User: The target is a bacterial C_GCAxxG_C_C family protein, and the binder is a 91-residue minibinder.

Target sequence: MDYPHAEKACELFAGGMNCAQSVFAAFSDITGLDGEFALKISSSFGGGMGRMREVCGTCSAMFMVAGILYGLGENFTHEDKTAHYKRIQELASRFREKHDTIICRELLKGLSVTSTPEPEKRTAQYYKVRPCIKFVRTAAEILEEYIAENPQMHAVNAKS

Starting binder sequence: SRQRRIVRELRRLLRMIIEAAQNGDFERAEKLMVRFLMALSDLSPRHRFVETFEKAHFAILDMLRYYFNFGDEEAVREAIRDLRRYIRETQ

Predicted starting complex, target first:
């Protein structure tokens, strides 16, 4: 299987976007969101939610894309809600199979990183979190695979 | 060793990026930068050449940003000079 969106996500990350922006914006052609809007709304989740090192920004982005494609709108049943949360748990499970956790500080264990809101020097910020390109690739590949398995937004879905 | 193999791969990728930039193939240079950062992620954070390769990544990024945003061919030439220096420094 080719992974064009995962390739794009890695390009965005290597080009300076944070991990959440990279994954989220790479799928803009599928989500239909304006690129600038996609960058802005996802930016809060870099550094595991604004450098708090909680949920990995790549996972947050993966969940946001899934929310747009498959999530709950104004009118949903209890079954719809259960199905969506199972979907999110499945995506998280796939990520954990590769990296053991979805938590930023656990993924970066063994590196000297900070949780202050101030970004470190541009050089230091890039290089202290450079393992995150692996997480960007994983999250985007999982999402790309999941979308291929679940073609919910194609014209067939609009007719039912 | 594994670390020496990673250093050789990083230098090889830098040479390929220089070649791509000299040929005006900046789309290829961008894809190679991704491969470079992926390989760099496997180098020990305490390795003596880590800082030099981190500078190389920044130089490539700046080259691509200034070229795509401003058509800045001097930024390309400066980046190539810097990357050649970094290759020499990691021998």
């Amino acid at each position: 299987m080719d992974y064009p969106h995962a390739e794009k996500a890695c390009e965005l990350f290597a080009g300076g976007m944070n991990c959440a922006q990279s994954v989220f914006a790479a799928f803009s052609d599928i989500t239909g969101l304006d690129g600038e809007f996609a960058l802005k709304i996802s930016s809060s989740f870099g550094g595991g939610m604004g450098r708090m090192r909680e949920v990995c920004g790549t996972c947050s982005a993966m969940f946001m894309v899934a929310g747009i494609l498959y999530g709950l709108g104004e009118n949903f049943t209890h079954e719809d809600k259960t199905a969506h949360y199972k979907r999110i748990q499945e995506l998280a499970s796939r990520f954990r199979e590769k990296h053991d956790t979805i938590i930023c500080r656990e993924l970066l264990k063994g590196l000297s990183v900070t949780s202050t809101p101030e970004p470190e020097k541009r050089t230091a910020q890039y290089y202290k979190v450079r393992p995150c390109i692996k997480f960007v690739r994983t999250a985007a590949e999982i999402l790309e695979e999941y979308i291929a398995e679940n073609p919910q937004m194609h014209a067939v879905n609009a007719k039912s | 060793s594994r670390q020496r193999r990673i250093v050789r791969e990083l230098r090889r990728l830098l040479r390929m990026i220089i070649e791509a930039a000299q040929n005006g193939d900046f789309e290829r240079a961008e894809k190679l930068m991704v491969r470079f950062l992926m390989a760099l992620s496997d180098l020990s954070p305490r390795h003596r050449f880590v800082e030099t390769f981190e500078k190389a990544h920044f130089a490539i990024l700046d080259m691509l940003r200034y070229y795509f945003n401003f058509g800045d061919e001097e930024a390309v030439r400066e980046a190539i000079r810097d990357l050649r220096r970094y290759i020499r420094e990691t021998q």

What is the site like?

Expert: It is a helical surface formed by two stretches of the target. One carries acidic Glu7 and Glu11 alongside Cys10, Phe13 and Ala14. The other carries Gln125, Tyr126, Ile133 and basic Arg130, Lys134 and Arg137. All structures and outcomes here are computed predictions about the interface, not measurements. The starting binder, our first running best, has no reliable placement on the target.

User: Which better describes the methionine 33 to histidine variant: a stronger predicted binder than the running best, or a weaker one?

Expert: A stronger one in the prediction, so His33 is carried forward. The binder now has a defined position, with His33 on its second helix resting against the target's Ala14. A flat ring may sit well over alanine's small side chain, though there are no dependable earlier contacts to compare.

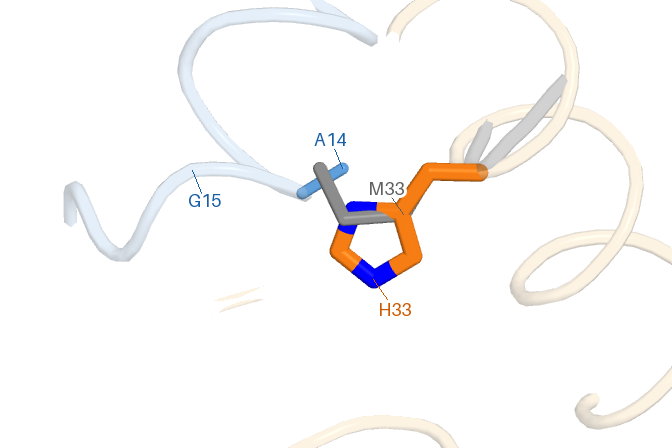
Methionine 33 to histidine, with the old side chain in gray, the new one in orange, and target residues Ala14 and Gly15 in blue. These views use one predicted model apiece and draw its polar contacts as dashes; the text goes by what most predictions agree on, which may be fewer bonds.

User: What's methionine 38 to glutamate likely to do to binding?

Expert: It is predicted to diminish it, so Met38 stays. This second-helix methionine lies against the target's Ile133 and Arg137. Glutamate keeps the Ile133 contact and forms a salt bridge with Arg137, while binder Glu54 stops packing against target Arg130. The new charge pair may not repay the cost of putting a carboxylate beside hydrophobic isoleucine.

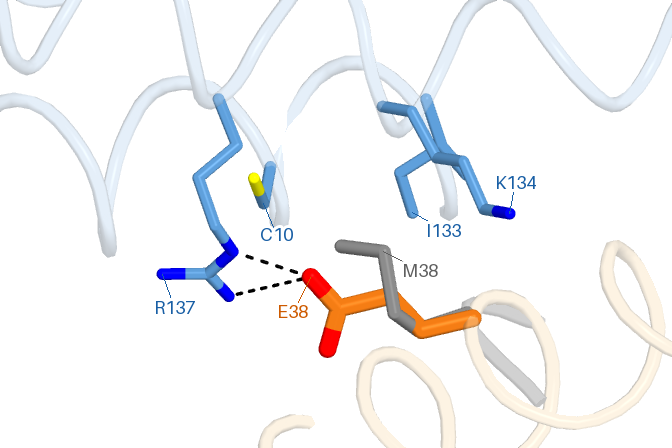
Methionine 38 to glutamate, with target Cys10, Ile133, Lys134 and Arg137.

User: True or false: serine 41 to glutamate would boost the binder's affinity for the target.

Expert: False; predicted affinity goes down sharply, and Ser41 stays. Serine, on the second helix, sits against the target's Lys134. Glutamate might seem a natural partner for lysine, yet the variant cannot be placed reliably. Perhaps there is room here only for a small side chain.

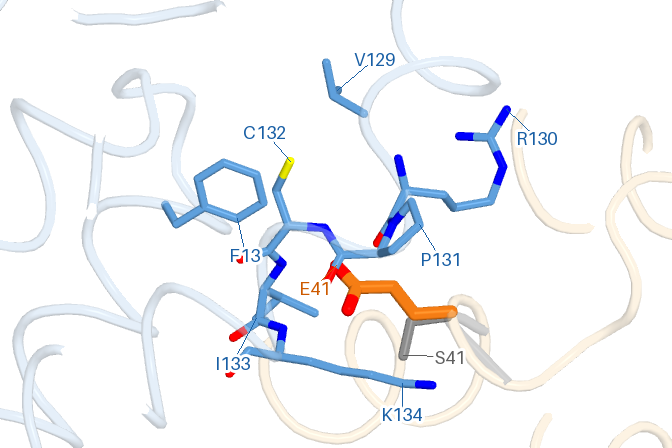
Serine 41 to glutamate, laid onto the earlier design's pose near target Arg130, Pro131, Ile133 and Lys134.

User: What is the expected affinity change for the glutamate 54 to glutamine variant?

Expert: None to speak of is expected, so the running best stands. Glu54, on the third helix, touches the target's Tyr126, Tyr127 and Arg130, forming a salt bridge with the arginine. Neutral glutamine touches Tyr127 and Val129. Either the bridge contributes little or the new packing offsets its loss.

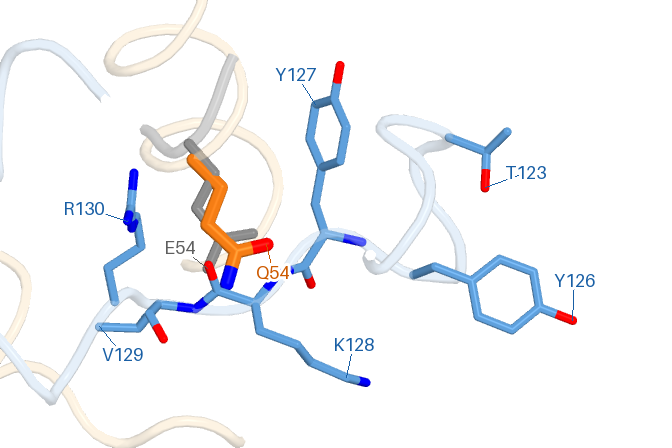
Glutamate 54 to glutamine, with target Tyr126, Tyr127, Val129 and Arg130.

User: Does glutamate 30 to lysine improve binding to the target?

Expert: Yes, predicted binding improves greatly, and Lys30 joins His33 in the running best. Glu30, on the second helix, holds a negative charge close to the target's Glu11. Lysine packs against that glutamate instead, probably replacing repulsion with a compatible charge, although no salt bridge appears. The gain comes despite binder Glu54 losing its packing against target Tyr126 and Arg130.

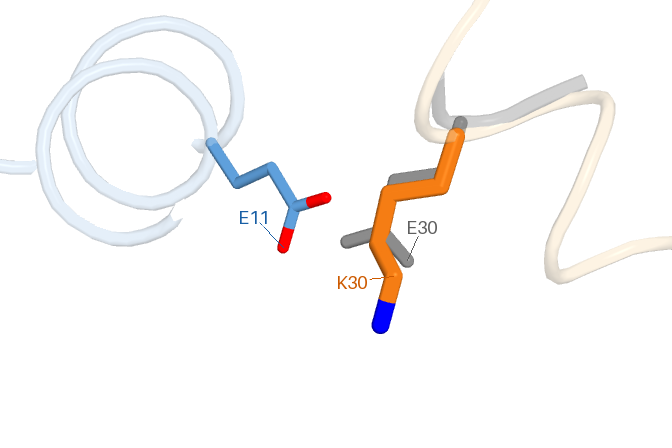
Glutamate 30 to lysine, with target Glu11.

User: Is the lysine 31 to asparagine variant modelled as a stronger binder than the running best, or a weaker one?

Expert: It is modelled as weaker, so Lys31 stays. This second-helix lysine forms salt bridges with the target's Glu7 and Glu11. Short, neutral asparagine only grazes Glu11, and binder Lys30 loses its packing there too. The acidic pair seems to need both reach and positive charge.

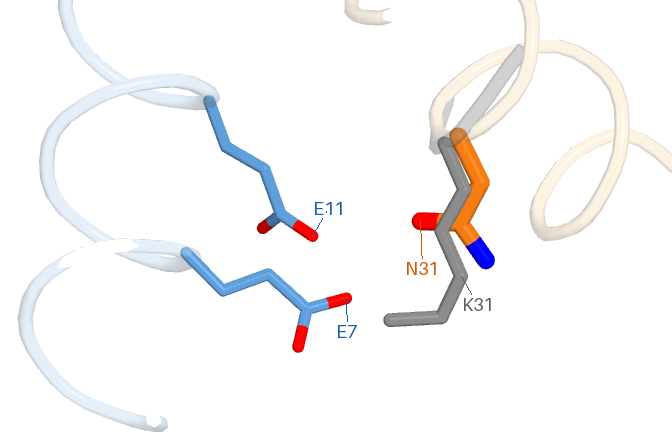
Lysine 31 to asparagine, with target Glu7 and Glu11.

User: What's lysine 30 to asparagine likely to do to binding?

Expert: Diminish it greatly, by the prediction, so Lys30 stays. Where lysine lies against the target's Glu11, asparagine hardly reaches it, and a new contact between binder Leu37 and target Arg130 does not compensate. This suggests that lysine does more than relieve repulsion: its length or positive charge helps too.

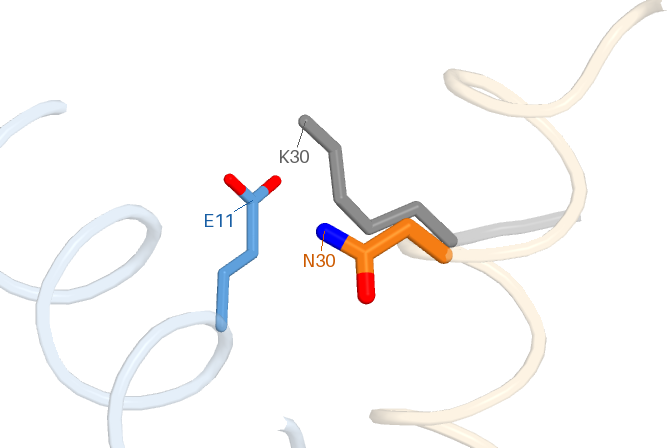
Lysine 30 to asparagine, with target Glu11.

User: True or false: methionine 38 to phenylalanine would boost affinity.

Expert: False; computed affinity stays level, and Met38 is retained. In the running best, methionine touches the target's Ile133, Lys134 and Arg137. Phenylalanine keeps these and adds Cys10, with no evident benefit. Either hydrophobic side chain seems able to cover the isoleucine and the hydrocarbon stems of the basic residues.

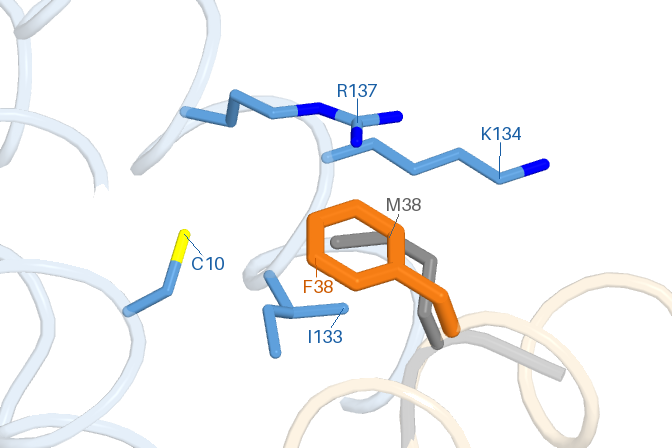
Methionine 38 to phenylalanine, with target Cys10, Ile133, Lys134 and Arg137.

User: What is the expected affinity change for lysine 30 to histidine together with serine 41 to arginine?

Expert: A large predicted decrease, so neither is kept. In the running best, Lys30 rests on the target's Glu11, and Ser41 lightly brushes its Arg130, Pro131, Ile133 and Lys134. The variant has no dependable placement. Arginine could crowd and repel this basic patch, and histidine is shorter than lysine and mostly neutral, but their effects cannot be separated.

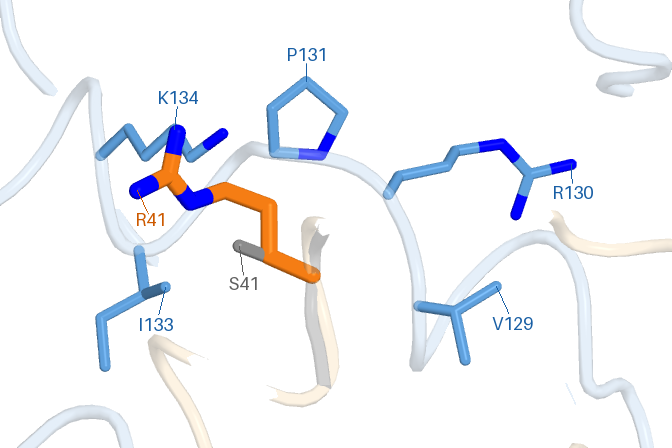
Serine 41 to arginine, laid onto the earlier design's pose near target Arg130, Pro131, Ile133 and Lys134.

User: Does methionine 38 to leucine, combined with proline 45 to tyrosine, improve binding?

Expert: No, predicted binding is worse, and both are dropped. Leucine keeps methionine's contacts with the target's Ile133 and Arg137 but misses Lys134. In the binder's loop, Pro45 only skims target Leu111, whereas tyrosine packs against Leu111 and Lys128 and hydrogen-bonds to the backbone of target Gly110. Binder Lys30 also comes off target Glu11. The losses may outweigh the new loop contacts, though neither replacement can be blamed alone.

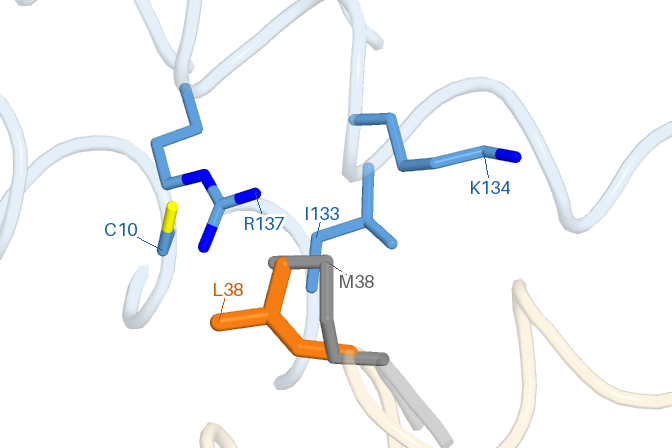
Methionine 38 to leucine, with target Cys10, Ile133, Lys134 and Arg137.

User: Which better describes the variant with lysine 31 to glutamine and methionine 38 to isoleucine: stronger than the running best, or weaker?

Expert: Much weaker in the prediction, so neither is kept. Glutamine gives up lysine's salt bridges to the target's Glu7 and Glu11, leaving a glancing touch on Glu11. Of methionine's partners, isoleucine retains only Ile133. Binder Lys30 and Leu37 also lose their packing against target Glu11 and Phe13, respectively. Both stretches of the site lose contacts, but each replacement's share is unknown.

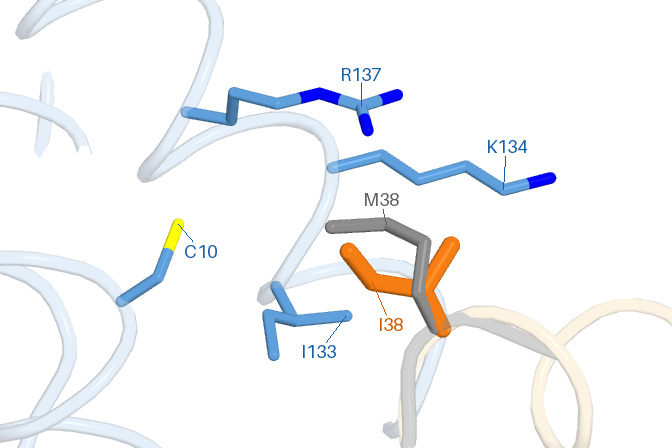
Methionine 38 to isoleucine, with target Cys10, Ile133, Lys134 and Arg137.

User: What's changing histidine 33 back to methionine likely to do to binding?

Expert: It is expected to diminish it greatly, so His33 stays. Both side chains rest against the target's Ala14, and the variant even gains a hydrogen bond from binder His57 to that alanine's backbone. The contacts do not explain the drop, but histidine is favored with either glutamate or lysine at position 30.

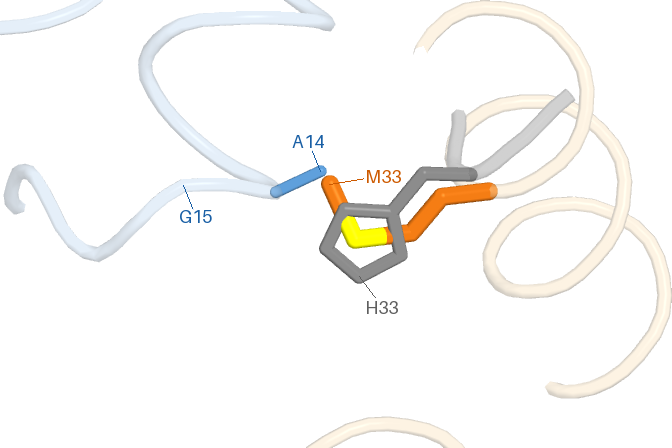
Histidine 33 to methionine, with target Ala14 and Gly15.

User: True or false: histidine 33 to isoleucine plus aspartate 42 to isoleucine would boost affinity.

Expert: False; predicted affinity falls steeply, and both are discarded. In the running best, His33 meets the target's Ala14, and Asp42, late in the second helix, forms a salt bridge with target Lys134. The variant cannot be positioned with confidence. Isoleucine supplies neither a ring nor a charge, and either loss could matter.

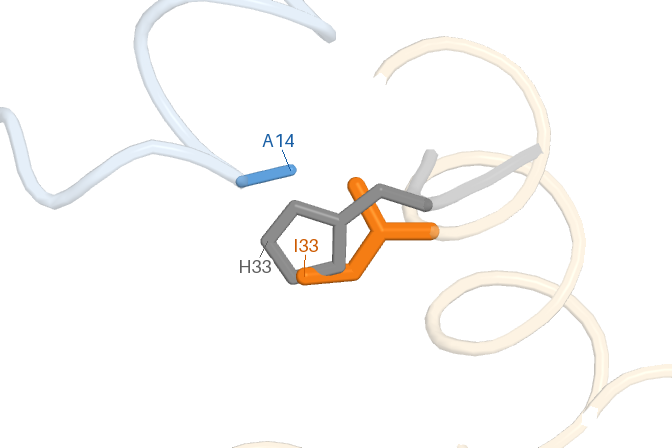
Histidine 33 to isoleucine, laid onto the earlier design's pose near target Ala14.

User: What is the expected affinity change for aspartate 42 to tryptophan alone?

Expert: A large decrease is expected, so Asp42 stays. Tryptophan lies against the target's Lys134 but cannot form aspartate's salt bridge, and binder Lys30 loses its contact with target Glu11. The charge pair appears important, though tryptophan's bulk may also disturb the fit.

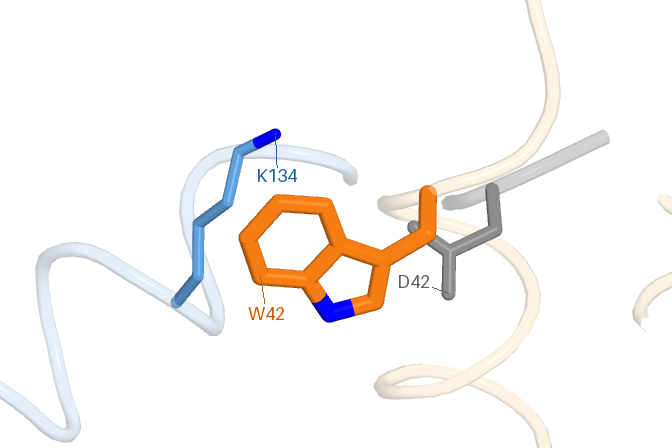
Aspartate 42 to tryptophan, with target Lys134.

User: Does glutamate 54 to alanine, together with leucine 61 to alanine, improve binding?

Expert: Yes, predicted binding improves, and both third-helix replacements are carried forward. Glu54 has no consistent target contact by now, whereas Ala54 rests against the target's Tyr126. Leu61 lies against target Gly15, while Ala61 only grazes Ala14. The binder shifts, and its Val50 also meets Tyr126. Smaller side chains may let this helix settle against the aromatic ring, but the credit belongs to the pair.

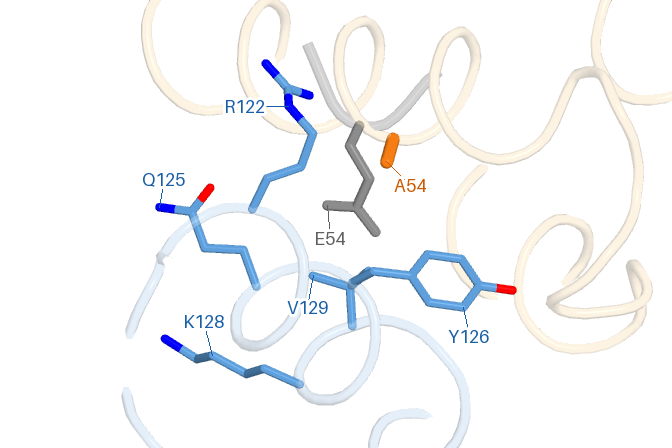
Glutamate 54 to alanine, with target Gln125, Tyr126, Lys128 and Val129.

User: Which design comes out best overall?

Expert: The one combining glutamate 30 to lysine, methionine 33 to histidine, glutamate 54 to alanine and leucine 61 to alanine. It ranks far above the start, with a confidently predicted interface.

Final binder sequence: SRQRRIVRELRRLLRMIIEAAQNGDFERAKKLHVRFLMALSDLSPRHRFVETFAKAHFAIADMLRYYFNFGDEEAVREAIRDLRRYIRETQ

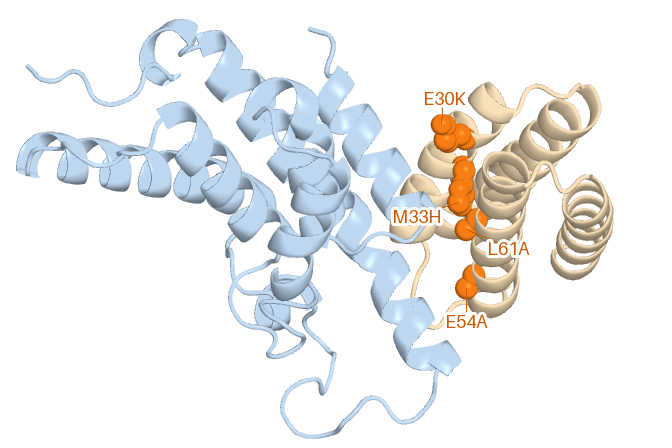
The whole final complex, with the target in pale blue, the binder in pale orange, and side chains that differ from the start as orange spheres.

User: What does this target want from a binder?

Expert: The predictions favor a second helix with a largely hydrophobic middle flanked by charges that complement the target. On one side, binder Lys30 meets target Glu11, and Lys31 bridges Glu7 and Glu11. On the other, binder Asp42 pairs with target Lys134. Between them, Val34 covers the target's Cys10 and Glu11, and Leu37 its Phe13, Ala14 and Ile133, though neither position is varied. Histidine is preferred at 33, against target Ala14, and methionine or phenylalanine at 38, across target Ile133, Lys134 and Arg137.

Beyond that helix, binder Pro45 touches target Arg130, Val50 and Ala54 meet target Tyr126, and His57 rests on target Ala14. Alanines at 54 and 61 are favored as a pair.

The predictions argue against glutamate at 30, 38 or 41, asparagine in place of either lysine, methionine at 33 and tryptophan at 42, and position 41 is probably best kept small. An added salt bridge or hydrogen bond is not enough to make a variant better, especially when existing contacts are lost along the way.